A glutamate on an exposed strand was the landmark of this site, an acidic side chain that the starting binder met with both charged and nonpolar groups. It belonged to the target, subunit beta of the 6-hydroxypseudooxynicotine dehydrogenase complex, and its partner was a 65-residue minibinder. All structures here were modelled, and all effects on binding were predicted from those models, not measured.

Target sequence: MTSSKELVEVVMTVNQTEVTRTVEPRLTLADFIRDELDLTGTKLGCEHGVCGACTVLLEGEPVRSCCTLAVQAAGGTVQTVEELCRLPRGARLRESFKKHHALQCGFCTPGFLVTSYELLEDRDELTVEEARRELSGNICRCTGYQGIVAAVVEASGAD

Starting binder: GKFYVRKNGRWIEADEADTLEEVIEKAQEYKKRNPKLKRLKVEFKGRRYVILFLKDEPKLFERPN

Computed backbone of the complex, before any changes:
């Protein structure tokens, strides 16, 4: 055999829909979501695990999808910004981001919304300092970090 | 280098490792002593991860936080 291309079948649940695709083993979860499923709300920034633009929920945990292989996520449940923004907490977060002018750039915002969605899980309120610390794994060049922090704090029920 | 685990909302120094593979190995030993543990949040070399202790094997995923 001079050449063989091994493809693997990947089954996972994305945004409550079970999907099956046959892909190269090296395909990232981010590329799977964007290219195989046409869910382009997940953005690609640095692709080296620095900026957080590619953040999705896997089994309820925020993960860097550009640093995750689709085969690694197989059998799991993935939620992207498209689904999360339709849920009550995600809708509240997006409205708060809009109020605080944190929706200026579509590049970084989806990752922040996903990270914040999980951050507000089972929490009453956040202080500004707590929000800064927990959001430090996401980078924003366009919107201004202060606006994003303010939006998340407001959505947590603190004013 | 050192790695940390998240417990009760805080990062606690857990052990030393040279590679992520070694981190996973040590986390599996920790899982054996804590059989109800389903996941473990880890910080190693400035990056954060979650280890999911799935039915047959652990899986490691990088987190933003």
């Amino acid at each position: 055999m001079t050449s063989s291309k091994e493809l693997v079948e990947v089954v996972m649940t994305v945004n409550q829909t079970e999907v099956t695709r046959t892909v190269e083993p090296r395909l990232t979860l981010a590329d799977f979501i964007r290219d195989e499923l046409d869910l382009t709300g997940t953005k690609l920034g640095c692709e080296h695990g620095v900026c957080g633009a590619c953040t999705v929920l896997l089994e309820g945990e925020p993960v860097r999808s550009c640093c995750t292989l689709a085969v690694q996520a197989a059998g799991g449940t993935v939620q992207t910004v498209e689904e999360l923004c339709r849920l009550p907490r995600g809708a509240r977060l997006r409205e708060s981001f809009k109020k605080h002018h944190a929706l200026q750039c579509g590049f970084c915002t989806p990752g922040f919304l996903v990270t914040s969605y999980e951050l507000l899980e089972d929490r009453d309120e956040l202080t500004v300092e707590e929000a800064r610390r927990e959001l430090s794994g996401n980078i924003c060049r366009c919107t201004g970090y202060q606006g994003i922090v303010a939006a998340v704090v407001e959505a947590s029920g603190a004013d | 280098g050192k790695f940390y685990v998240r417990k009760n909302g805080r990062w606690i120094e857990a052990d030393e490792a040279d590679t992520l593979e070694e981190v996973i190995e040590k986390a599996q030993e920790y899982k054996k002593r804590n059989p109800k543990l389903k996941r473990l949040k880890v910080e190693f070399k400035g990056r954060r991860y979650v280890i999911l202790f799935l039915k047959d094997e652990p899986k490691l995923f990088e987190r933003p936080n």

That glutamate, target E61, formed salt bridges with binder R39 and R63 and lay against binder V50. Nearby, the binder's fifth strand ran alongside the target, placing binder F61 and E62 at the interface, with P64 in the loop beyond. Each step made changes to the baseline, meaning the best design up to that point.

In step 1, R39K and F61H yielded a binder predicted to grip the target far less firmly than the baseline. Binder R39 had reached target E61 from a loop, while the F61 ring had rested on target L58, V63, T68 and Q72. The variant could not be placed reliably, so its contacts were unknown. Lysine preserved the charge, whereas histidine offered a smaller, more polar ring to a partly hydrophobic patch. That made F61H the likelier cause, though it was not tested alone.

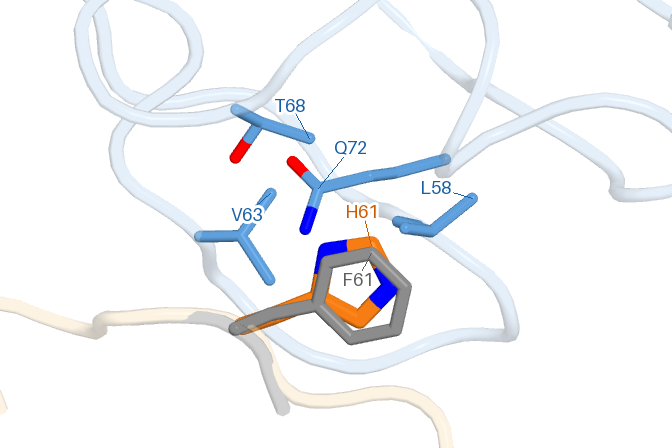
F61H overlaid on the baseline pose, with the old side chain in gray, the new one in orange, and target L58, V63, T68 and Q72 in blue. Throughout, dashed lines are the polar contacts of just the one model drawn; some don't hold up in repeat predictions, and the text doesn't count them.

With L52V and E62K present in step 2, the binder's hold was expected to loosen. Binder L52, on the fourth strand, had leaned on target E59. Binder E62 had made a backbone hydrogen bond and a salt bridge with target R64, and had also touched target C67. No dependable pose emerged, but valine may have been too short, and lysine would have brought a positive charge toward an arginine.

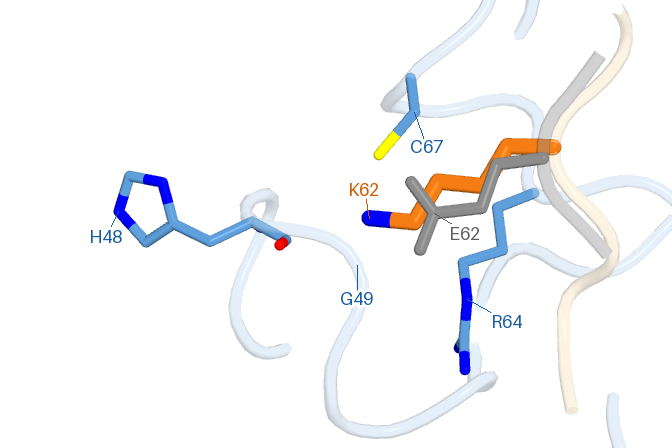
E62K overlaid on the baseline pose, near target H48, G49, R64 and C67.

The E43R and F61K variant of step 3 was predicted to bind far less avidly than the baseline. Binder E43, on the third strand, had no consistent target partner, whereas F61 had covered target L58 and V63. The model left the new arrangement unresolved. A flexible, charged lysine was plausibly a poor substitute for a flat hydrophobic ring, although the charge reversal at binder position 43 could also have mattered.

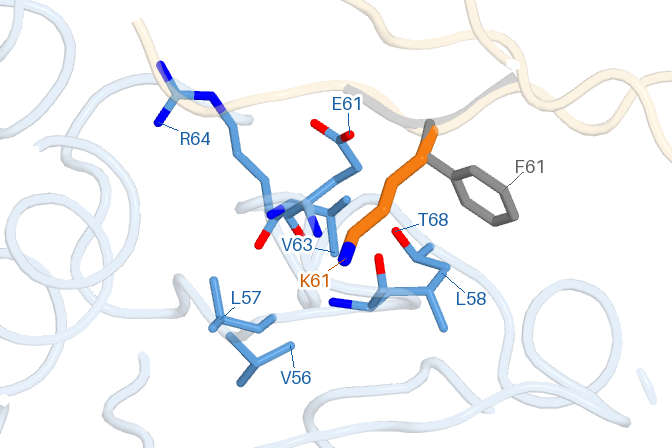
F61K overlaid on the baseline pose, among target residues including L58, V63 and T68.

Step 4 introduced K41L and L52T, and computed binding went down. Binder K41, on the third strand, had only grazed target E61 and E118, and binder L52 had lain against target E59. The new side chains could not be located with confidence. Removing a positive charge near acidic residues and shortening a nonpolar side chain were both reasonable explanations, and the pair could not separate them.

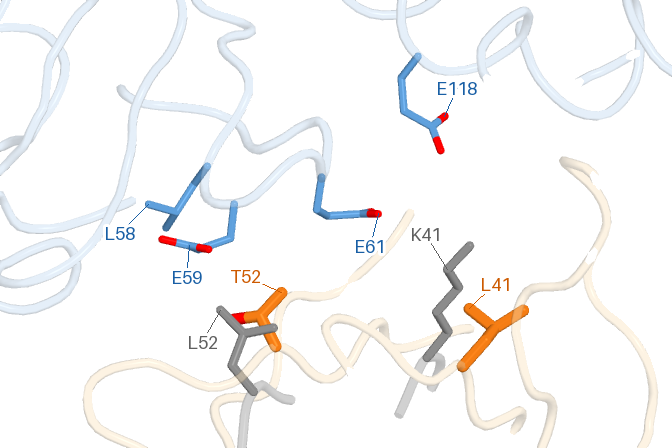
L52T and K41L with target L58, E59, E61 and E118.

For E62Y and P64L in step 5, the prediction was that binding weakened greatly. Binder P64 had nestled among target T55, P62, V63, R64 and G137, a setting that seemed to suit a compact ring that also restrains the backbone. Leucine was longer and more flexible, and tyrosine could not replace the salt bridge from binder E62 to target R64. Either might explain why no convincing complex was found.

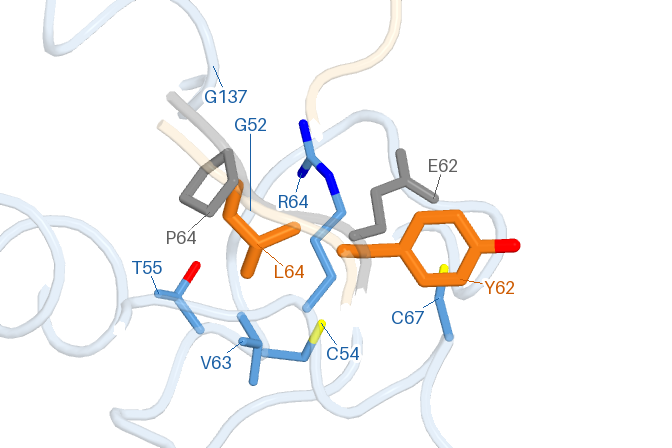
P64L and E62Y overlaid on the baseline pose, near target T55, V63, R64, C67 and G137.

Step 6 paired L60S with E62K, and the modelled binding outlook was strongly negative. Binder L60 sat on the fifth strand without steadily touching the target, while E62 had paired with target R64. The variant had no trustworthy pose. Beyond the charge reversal, serine may have given less support to the binder's own fold, an effect that target contacts could not reveal.

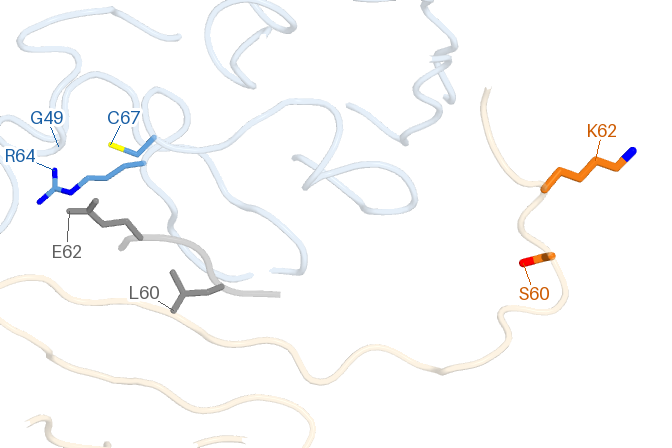
E62K and L60S overlaid on the baseline pose, with target G49, R64 and C67.

In step 7, R39D and P64W gave a binder expected to grip much less firmly than the baseline. Aspartate put a negative charge where binder R39 had attracted target E61, and tryptophan put the largest side chain where proline had fitted between target T55, R64 and G137. Repulsion and crowding were natural inferences, but there was no settled structure to confirm them.

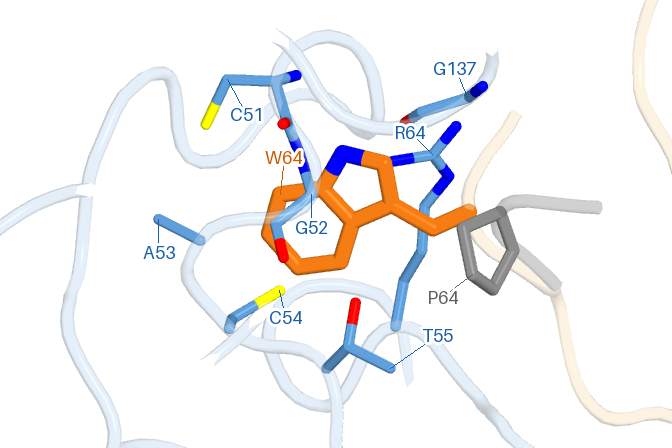
P64W overlaid on the baseline pose, among target residues including C54, T55, R64 and G137.

With R39Y and F61L in place for step 8, the predicted hold loosened sharply. Tyrosine gave up the charge that had paired with target E61. Leucine kept binder position 61 hydrophobic, but lacked the broad face that had spanned target L58, V63, T68 and Q72. The binding mode became uncertain, hinting that hydrophobicity alone might not suffice there, although R39Y could have shared the blame.

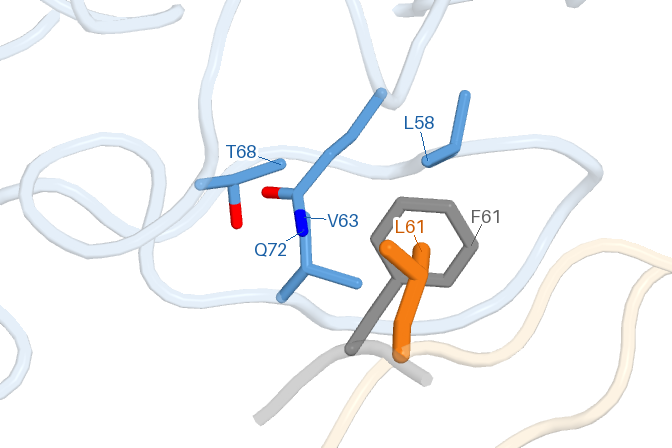
F61L with target L58, V63, T68 and Q72.

The R39E and E62K variant of step 9 was computed to bind much less avidly than the baseline. Each change reversed the binder's half of a salt bridge, one to target E61 and the other to target R64. In the old pose, like charges would have faced each other in both places, and no credible alternative appeared.

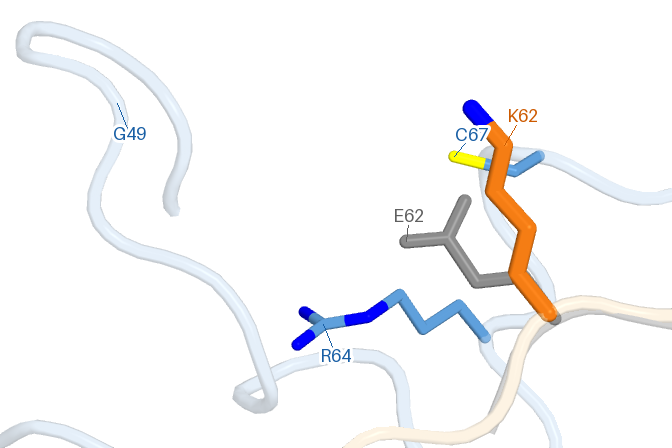
E62K with target G49, R64 and C67.

Step 10 brought R39K and L60M, and predicted binding stayed about where it was. Binder K39 lay against target E61 and formed a salt bridge with it, as arginine had. Binder M60, like leucine, made no lasting target contact. These conservative changes appeared to be tolerated, which strengthened the suspicion against F61H in step 1. With no gain, the starting design remained the baseline.

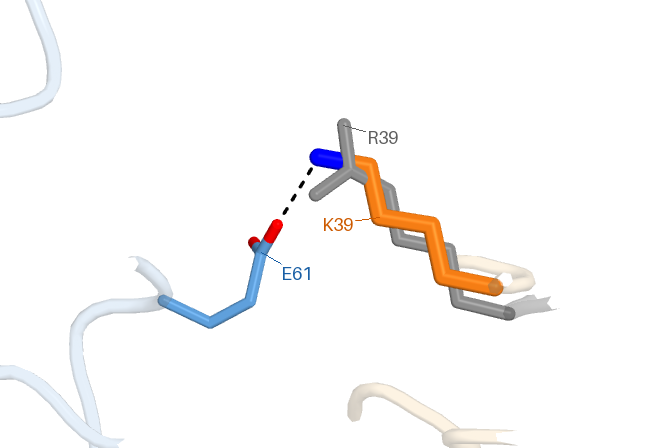
R39K beside target E61.

For R39V and L60Q in step 11, the forecast was much weaker binding. Valine could not keep the salt bridge to target E61, glutamine replaced a leucine with no regular target partner, and the variant found no clear placement. The contacts offered little explanation at binder position 60. Still, polar serine and glutamine had both accompanied large losses while methionine had not, suggesting a structural role for a hydrophobic side chain.

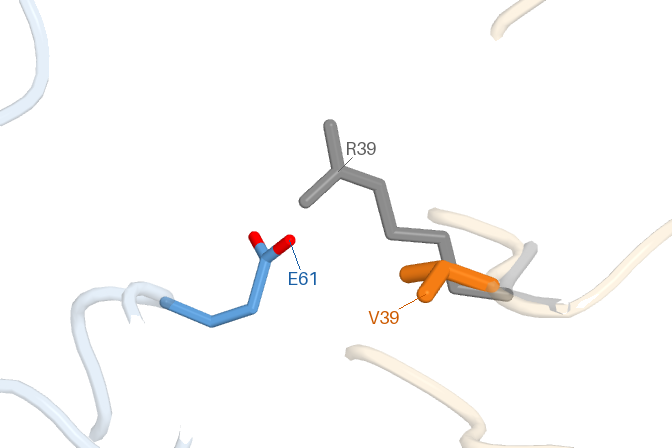
R39V overlaid on the baseline pose, beside target E61.

Step 12 combined R39A with D56N, and the computed outlook was positive. Binder A39 still touched target E61, though without a salt bridge, and loop position 56 had no steady target contact before or after. Elsewhere, binder K41 gained a salt bridge to target E118, binder L52 reached target L58, and binder L54 met target E59, while binder E62 lost its salt bridge to target R64. Closer seating of the fourth strand may have outweighed the lost charge pairs, but neither change could be credited alone. Both were carried into the new baseline.

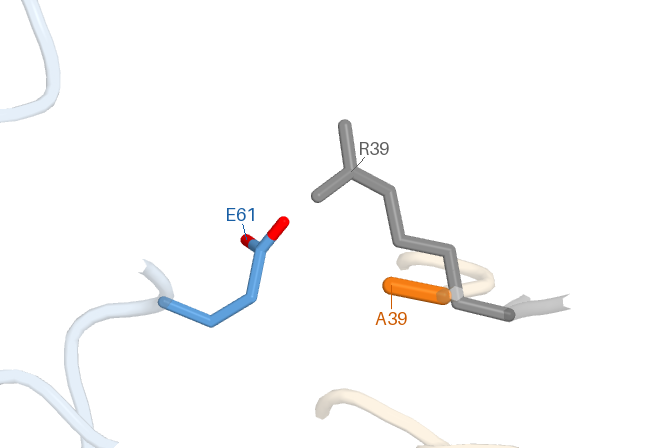
R39A beside target E61.

In step 13, R47H and F61K produced a binder predicted to grip far less firmly than this new baseline. Binder R47, on the fourth strand, now sat near the like charge of target R64, so histidine might have eased a repulsion. However, lysine again removed the ring that covered target L58 and V63, and again no reliable pose resulted. The echo of step 3 pointed toward F61K, and neither change was kept.

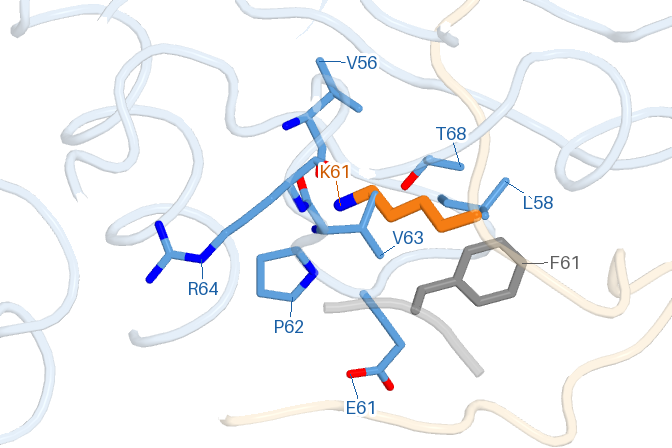
F61K overlaid on the baseline pose, near target L58, P62, V63 and T68.

Given R47M and R63Y in step 14, the hold was expected to loosen greatly. Methionine removed the positive charge near target R64. Tyrosine replaced binder R63, a loop residue that had formed salt bridges with target E61 and E118 and rested on target P62. The new contacts could not be established, but losing a cation between those glutamates seemed the more costly change.

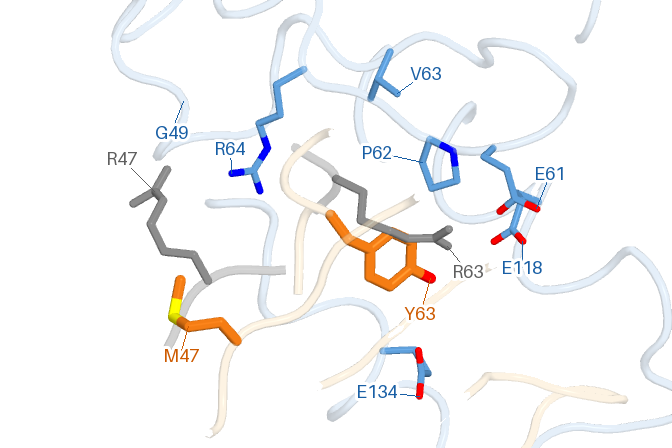
R63Y and R47M among target residues including E61, P62, R64 and E118.

The F61I and R63L variant of step 15 was predicted to bind far less avidly than the baseline. Isoleucine generally suits a strand, but its branched shape probably could not cover target L58, V63, T68 and Q72 as the ring had. Leucine had no charge to offer target E61 or E118. With both contacts altered and the pose in doubt, the loss could not be apportioned.

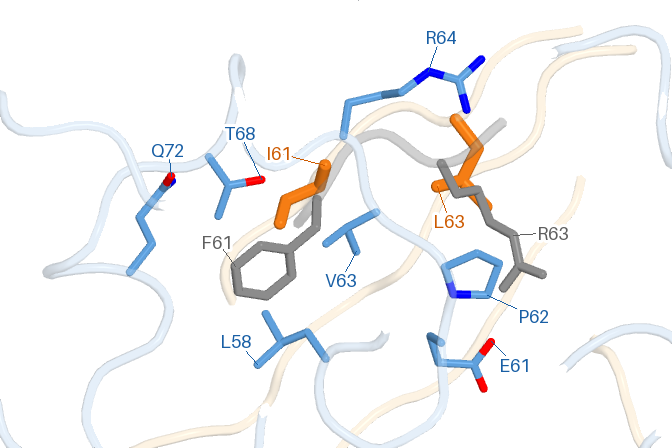
F61I and R63L with target L58, E61, P62, V63, T68 and Q72.

Step 16 introduced V50I and K59R, and modelled binding went up by a wide margin. On the fourth strand, binder I50 kept valine's contact with target E61 using a slightly larger side chain. On the fifth, binder K59 had only brushed target Q72 and A74, whereas R59 hydrogen-bonded to the backbone of both. Arginine's broad array of hydrogen-bond donors plausibly suited those backbone carbonyls, though isoleucine may have contributed too.

Other contacts shifted as well. Binder R6 left target E134 and the like charge of target R123 to form salt bridges with target E61 and E118. Binder K41 lost its bridge to target E118, and binder R10 came close to target R123. Both changes joined the baseline.

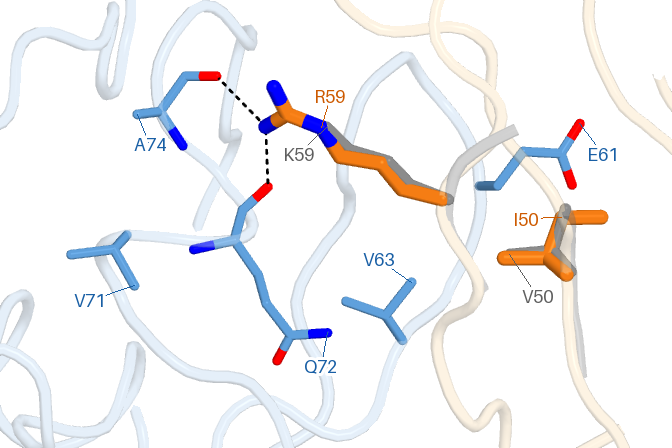
K59R and V50I with target E61, V63, V71, Q72 and A74.

For R6N and R47E in step 17, the prediction was a large weakening of binding. Binder R6, on the first strand, had bridged target E61 and E118, while R47 no longer had a steady target partner. Short, neutral asparagine could not reproduce those salt bridges, which offered a likely explanation. The variant had no well-defined pose, however, and an effect of R47E could not be excluded. The baseline stood.

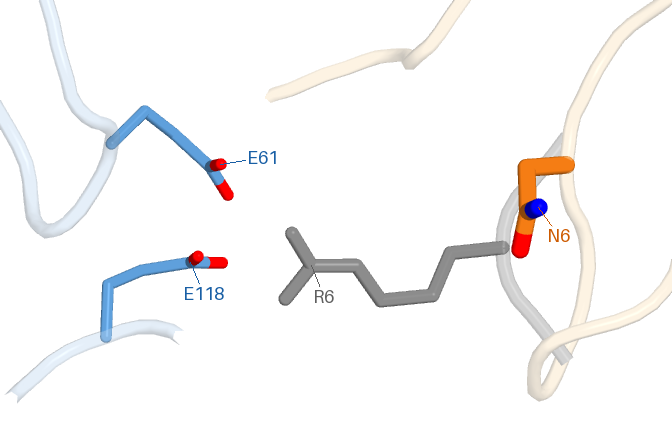
R6N with target E61 and E118.

The best design overall was therefore that of step 16. It carried R39A, V50I, D56N and K59R, had a confidently modelled interface, and was predicted to bind far better than the start.

Final binder: GKFYVRKNGRWIEADEADTLEEVIEKAQEYKKRNPKLKALKVEFKGRRYIILFLKNEPRLFERPN

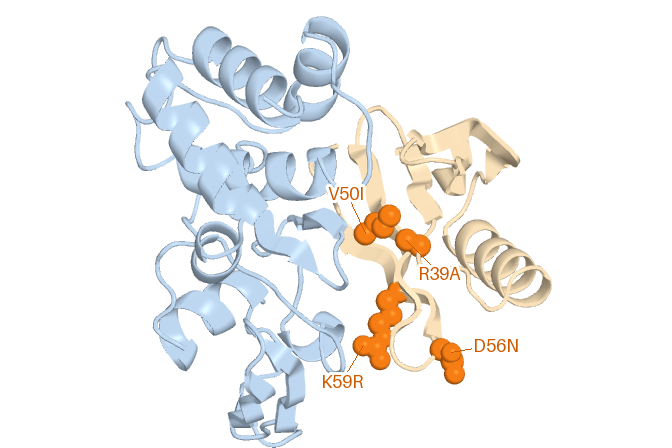
The whole final complex, with the target in pale blue, the binder in pale orange, and side chains that differ from the start as orange spheres.

Taken together, the predictions favored an interface carried by the binder's fifth strand and the loop after it, although paired changes made each assignment an inference. The preferred binder had arginine at 59 for the backbone of target Q72 and A74, and phenylalanine at 61 for the patch around target L58 and V63. It had glutamate at 62 opposite target R64, arginine at 63 for target E61, and a compact proline at 64 against target T55 and G137. Support came from binder R6, facing target E61 and E118, and from nonpolar binder I50, L52 and L54, lying over target L58, E59, E61 and A73. Binder position 39 needed no charge, since alanine served, and position 60 seemed best kept hydrophobic. The predictions argued against replacing the binder's phenylalanine at 61, putting a positive charge at 62 or bulk at 64, shortening the leucine at 52, or removing the arginines at 6 and 63 that met the target's glutamates.